The target is a YchJ-like middle NTF2-like domain-containing protein from Actinomycetes.

Target sequence: MTVEEPATAEALMRSRFRAFRDGDAAWLLRTWHPTTAPESLDLTGGPDWRGLQIVDTEAGGPDDTTGIVEFRATYRQSDGGIGVQHERSRFVREDGRWFYVDGDVT

Starting minibinder sequence: MRVSVEIDLREFGDDEPPVVSALESGVVRRRGRTVTYGQLAGRLAWSGAKVVAVEPTDDPYRIRITLEVANPRNAERIARRVVADLLRQ

Structure prediction before any mutation:
Amino acid sequence: MTVEEPATAEALMRSRFRAFRDGDAAWLLRTWHPTTAPESLDLTGGPDWRGLQIVDTEAGGPDDTTGIVEFRATYRQSDGGIGVQHERSRFVREDGRWFYVDGDVT
Amino acid sequence: MRVSVEIDLREFGDDEPPVVSALESGVVRRRGRTVTYGQLAGRLAWSGAKVVAVEPTDDPYRIRITLEVANPRNAERIARRVVADLLRQ
């Protein structure tokens, strides 16, 4: 493996934010739980993701097998303003790897 | 699984009718803003939804969004929230 596996749900979330920002669909699909994963992702023309704030976590630590990460991801709107995506995301660890399952957008 | 969602843009305030194009340019216009297909698709991708189509309807203020999703139970609410957030100033 050329990239270290995230050790916590939060670390995975941060890596997925970078993947969304950088258009790395392969990393996103690889870290998506098979039961919820889309068949493909097209990230071209997507939002200009600017920042990530972790609001809260519930479990998701190195010794856990489930975790919740609540975050706010900011992006630049077309008028120059800042938009925010706020989500409470669920994660599971299977065979030593963390996977994103789904989340509630608020 | 494909799910179609109709969104009434008037629920986000009085505004001009949308400029809708399938897949390649502006999706929704409000207060001089254009939500691009890519922005909509990128936001929905966080929830595992793929935007298949965005189409006008017989009502100039309503659009139809067709999504490919693994789990359709929340598709309508998520699509509405994403559109609302992208249109907000």

All structures and binding changes described here are computed for each variant, not measured.

## Mutant 1: Q39S

After Q39S, in the binder's first helix, predicted affinity is about the same. Glutamine only grazes the target's G45–P47 loop, and serine still brushes G45, so there is probably little to lose. The binder shifts, trading some contacts for others, and the starting design remains the baseline.

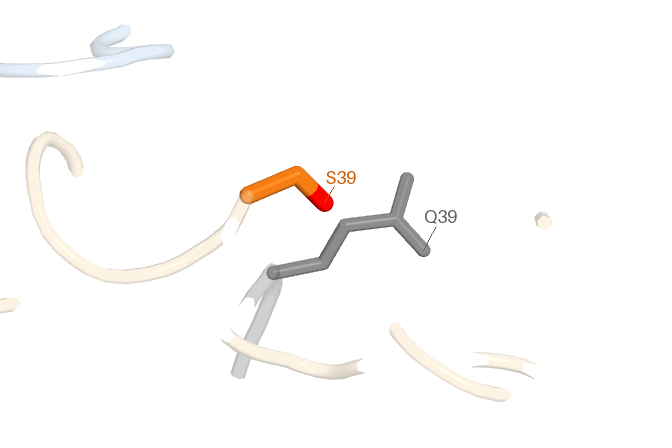
Q39S, with the old binder overlaid on the new pose: old side chains are gray, new ones orange, and target residues blue, though none is close enough to appear here. Dashes in these pictures mark polar contacts in a single prediction; the discussion ignores those that don't recur across predictions.

## Mutant 2: D85A

Modelling places D85A, in the second helix, below the baseline. Aspartate makes only glancing contact with target Q77 and V84, and the mutant cannot be placed reliably, so the contacts leave the loss unexplained.

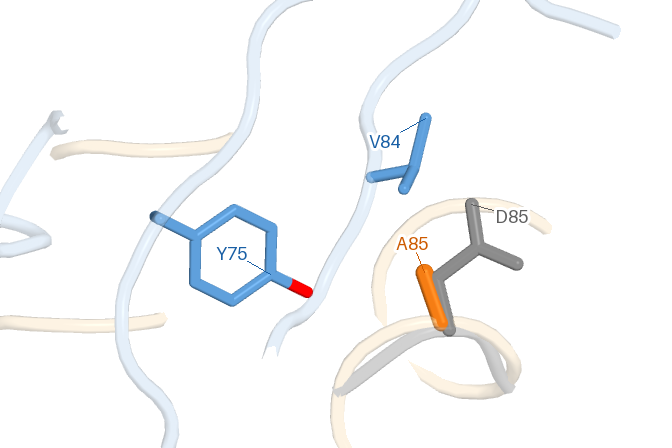
D85A overlaid on the earlier pose, with target Y75 and V84.

## Mutant 3: Q39E, K50M, V82I

The Q39E/K50M/V82I mutant is expected to bind more strongly than the baseline. E39 now lies against target Y75. In the fifth strand, M50 gives up lysine's hydrogen bond to target S40 and rests on L41 and D42, a plausible fit for a flexible, nonpolar side chain. I82, in the second helix, reaches target V105. The substitutions share the credit, and all three enter the baseline.

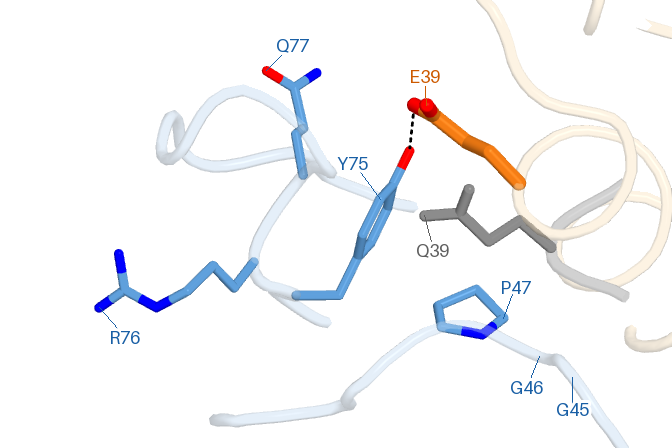
Q39E with target G45–P47 and Y75–Q77.

## Mutant 4: Y37R, Y61F, I82V

After Y37R, Y61F and I82V, predicted affinity is higher. Neither position 37 in the first helix nor loop position 61 holds a steady target contact, before or after, and restoring valine loosens the contact with target V105. Binder E39 gains a hydrogen bond to target Q77, so the benefit may be indirect. This mutant becomes the baseline.

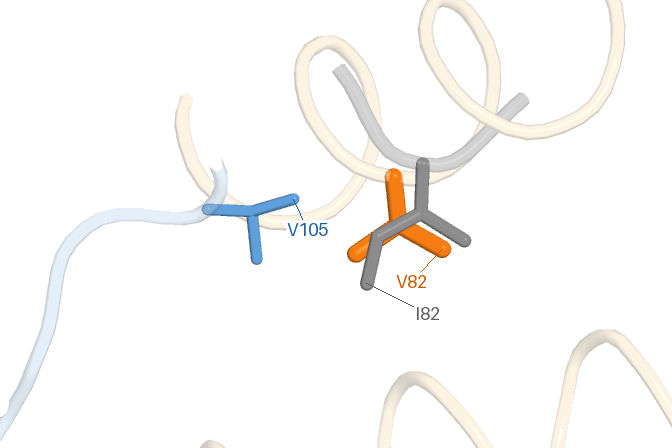
I82V with target V105.

## Mutant 5: G48P

The prediction puts G48P far below the baseline. This glycine sits in the loop after the first helix, skimming target W32 and P38. Proline adds bulk and restricts the backbone, either of which could explain why no dependable bound arrangement emerges.

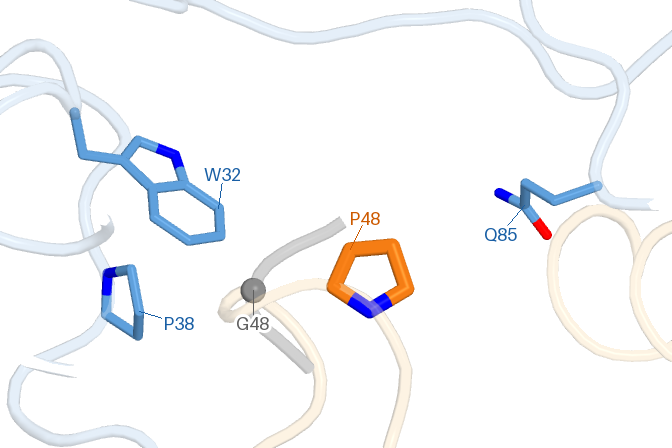
G48P overlaid on the earlier pose, with target W32, P38 and Q85.

## Mutant 6: R33N, E39L, D85M

The R33N/E39L/D85M mutant is predicted to bind much more weakly than the baseline, and its placement is uncertain. Leucine cannot make glutamate's hydrogen bonds to target Y75 and Q77. However, the mutant also replaces D85, which now rests on target V105, and strand residue R33, near target Q77 and D79, so the cause is not isolated.

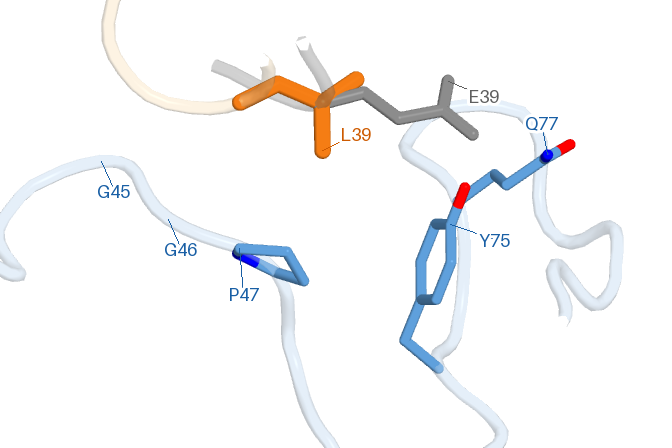
E39L with target G45–P47, Y75 and Q77.

## Mutant 7: D85Y

After D85Y, computed affinity is much lower, with no convincing complex. An aromatic ring may be too large where aspartate meets target V105. Yet the smaller alanine also loses ground, suggesting that aspartate's charge or shape matters as well.

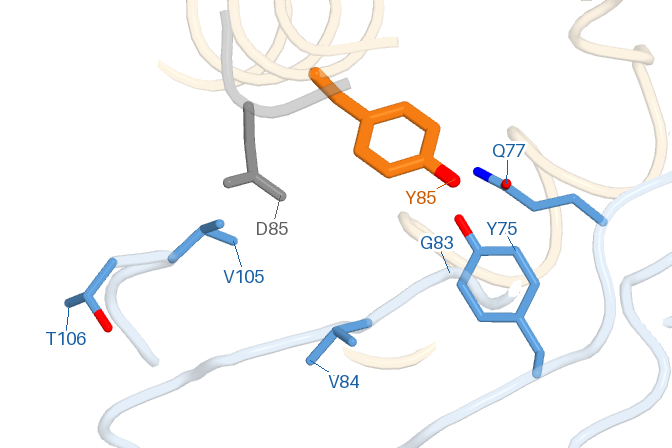
D85Y overlaid on the earlier pose, with target residues including Y75, V84 and V105.

## Mutant 8: R43F, W46V, M50Q

Modelling ranks R43F/W46V/M50Q far below the baseline. There, W46 of the first helix fills a largely hydrophobic target pocket lined by M13, F17, F20, W49, F71, A73 and Q85. One turn away, binder R43 hydrogen-bonds to target Y75, Q85 and the V84 backbone. Valine would underfill the pocket, phenylalanine cannot form arginine's bonds, and glutamine is a more polar partner for target L41. Without a reliable structure, all three remain possible causes.

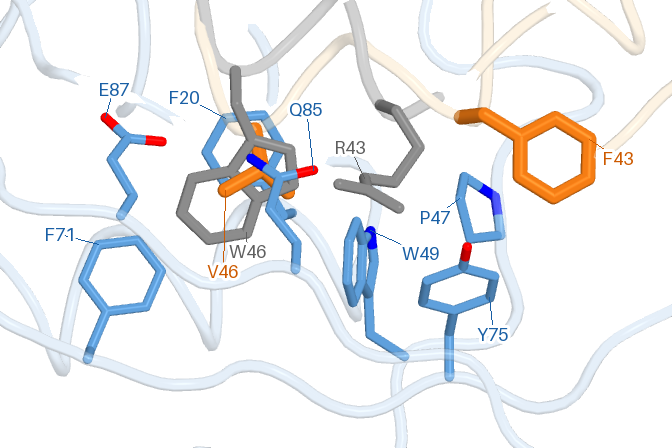
W46V and R43F with target residues including F20, W49, F71, Y75 and Q85.

## Mutant 9: R43M, A70V, L86N

The R43M/A70V/L86N mutant is expected to bind far more weakly and has no well-defined placement. Loop residue A70 only skims target T36–P38, as second-helix L86 does target Y75. Losing arginine's hydrogen-bonding group is therefore the likeliest cause, though it is not tested alone.

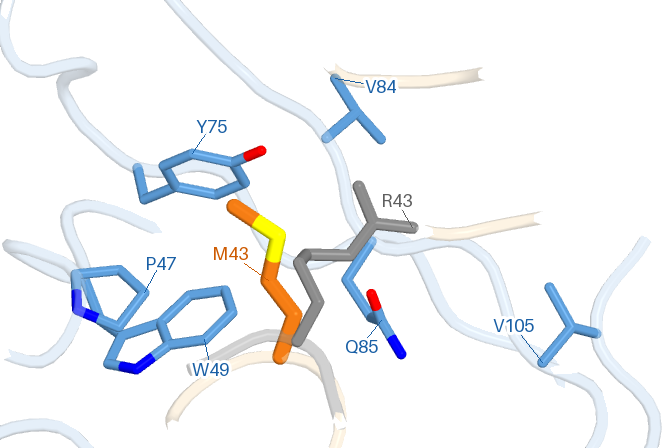
R43M with target residues including Y75, V84 and Q85.

## Mutant 10: E39S, W46F, R77K

After E39S, W46F and R77K, predicted affinity is much lower. The binder shifts, and S39 lacks glutamate's bonds to target Y75 and Q77. F46 still occupies the pocket but loses target M13 and a backbone hydrogen bond to target Y100, suggesting that an aromatic ring alone is insufficient. In the second helix, K77 keeps the positive charge but not arginine's salt bridge to target D104.

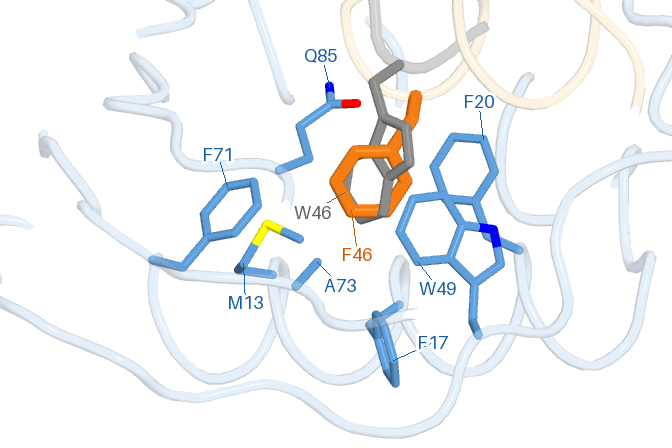
W46F with target M13, F17, F20, W49, F71, A73 and Q85.

## Mutant 11: G38S, W46F, A70P

The calculation places G38S/W46F/A70P far below the baseline, without a trustworthy complex. The smaller ring at position 46 is again a suspect. Serine also adds bulk beside target G45–P47, however, and proline constrains the binder loop near target T36–P38.

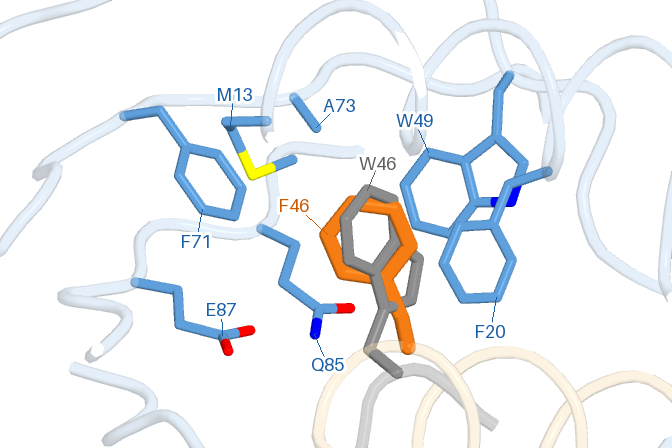
W46F with target residues including M13, F20, W49 and F71.

## Mutant 12: R88D

The R88D mutant is predicted to bind much more weakly than the baseline. Near the binder's C terminus, arginine merely brushes target T106, and aspartate makes no lasting contact. Elsewhere, binder E39 loses its packing and hydrogen bonds at target Y75 and Q77. The charge reversal may thus act indirectly, by a route the contacts do not reveal.

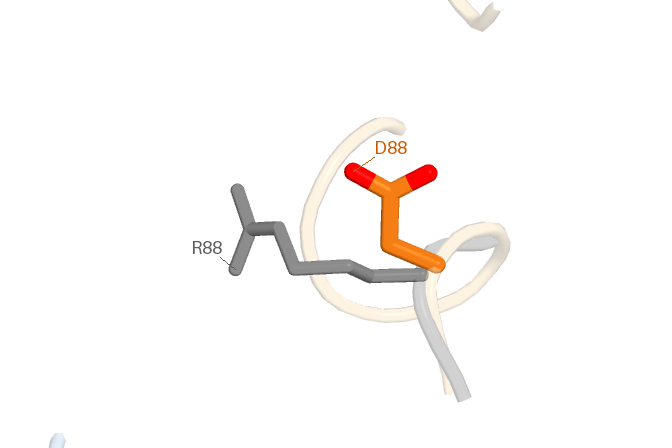
R88D, with the old binder overlaid on the new pose and no target residue near enough to draw.

## Mutant 13: A49M

After A49M, in the loop following the first helix, predicted affinity is higher. Neither side chain touches the target steadily. Binder R81 settles against target T106, and a close approach of like charges involving binder E68 disappears, so a subtle repositioning may be responsible. M49 joins the baseline.

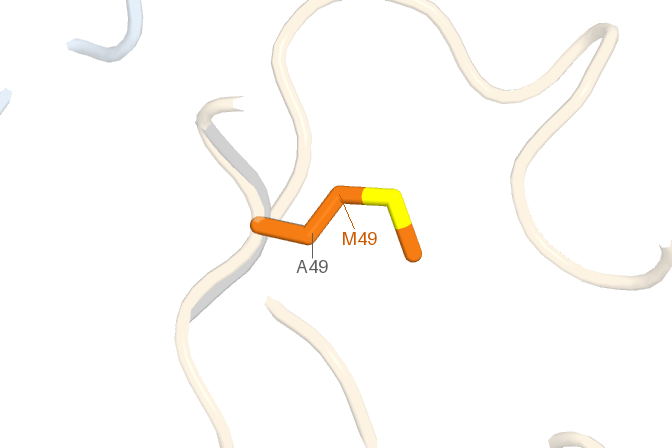
A49M, with no target residue near enough to draw.

## Mutant 14: E39Q, M49A, M50K

Modelling puts E39Q/M49A/M50K, which restores three starting residues, far below the baseline. Q39 loses the bonds to target Y75 and Q77 despite its similar size, hinting that the carboxylate matters. K50 leaves target L41 and D42 and only grazes S40. New contacts from binder R43 to target P47, W49 and Y75 apparently do not compensate.

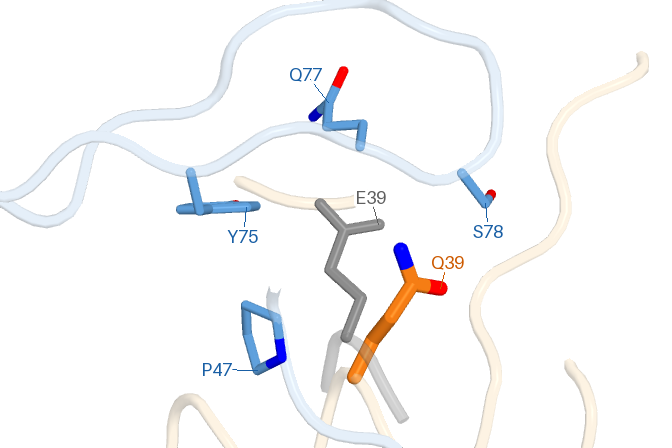
E39Q with target P47, Y75, Q77 and S78.

## Mutant 15: W46F, G48Y, I78Y

The W46F/G48Y/I78Y mutant is expected to bind far more weakly. It shrinks the pocket residue while adding large rings at position 48, near target W32 and P38, and at second-helix position 78, near target V105. Both underfilling and crowding are plausible, but the structure is too uncertain to distinguish them.

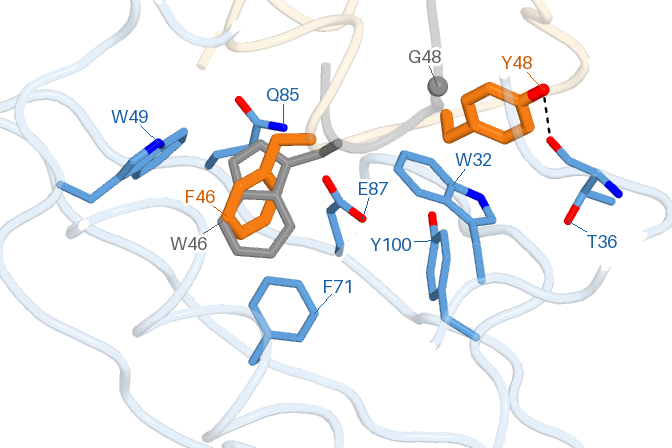
W46F and G48Y with target residues including W32, W49, F71 and Y100.

## Mutant 16: E39D, R43A, A45T

After E39D, R43A and A45T, all in the first helix, computed affinity is much lower. The shorter D39 bonds to target S78 instead of Y75 and Q77. A43 loses arginine's packing and hydrogen bonds, and binder W46 exchanges its bond to target Y100 for one to E87. T45 gains contact with target L41, seemingly too little to offset the losses.

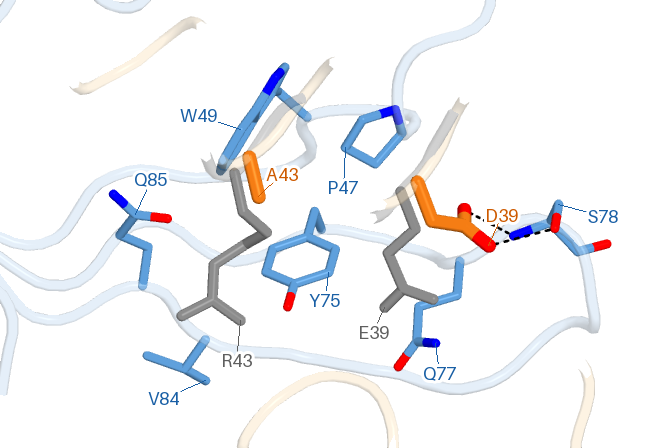
E39D and R43A with target residues including Y75, Q77, S78 and Q85.

## Mutant 17: R43V, S47F, G48T

The prediction ranks R43V/S47F/G48T far below the baseline, with no credible bound structure. Valine cannot reproduce arginine's bonds to target V84 and Q85, and the other substitutions enlarge small residues beside target W32. Any of these could contribute.

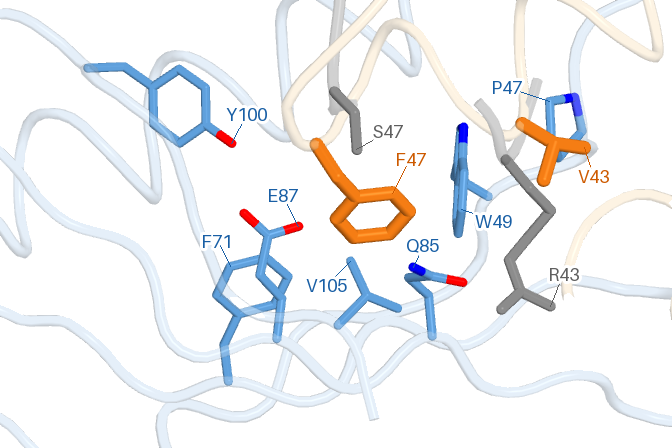
S47F and R43V with target residues including W49, Q85, Y100 and V105.

## What the predictions favor

The best design is mutant 13, which carries Y37R, Q39E, A49M, K50M and Y61F. Its interface is modelled with confidence, and its predicted binding is far stronger than that of the starting design.

Final sequence: MRVSVEIDLREFGDDEPPVVSALESGVVRRRGRTVTRGELAGRLAWSGMMVVAVEPTDDPFRIRITLEVANPRNAERIARRVVADLLRQ

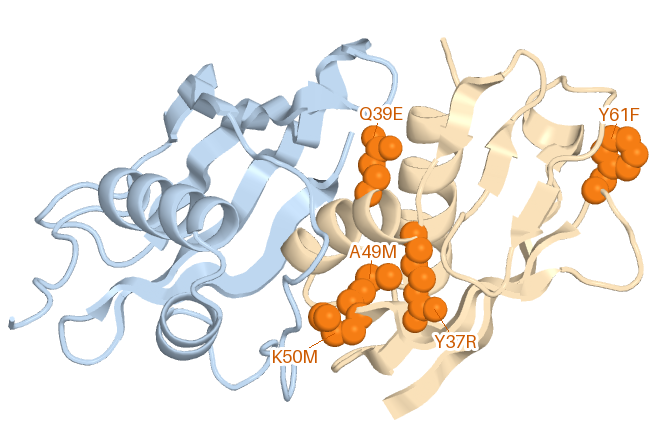
The final complex, with the target pale blue, the binder pale orange and the substituted side chains as orange spheres.

The predictions favor a binder anchored by its first helix: tryptophan at 46 to fill the target's aromatic pocket, arginine at 43 to lie against target Y75 and bond to V84 and Q85, and glutamate at 39 to bond to target Y75 and Q77. Binder M50 adds packing on target L41 and D42, and binder R81 on target T106. These preferences rest mostly on modelled contacts and combined substitutions.

Single substitutions favor methionine over alanine at binder position 49, and argue against proline at 48, alanine or tyrosine at 85, and aspartate at 88, so even residues with little target contact deserve care. The combined mutants further advise against shrinking W46, replacing R43 with a nonpolar residue, or adding bulk at S47 and G48.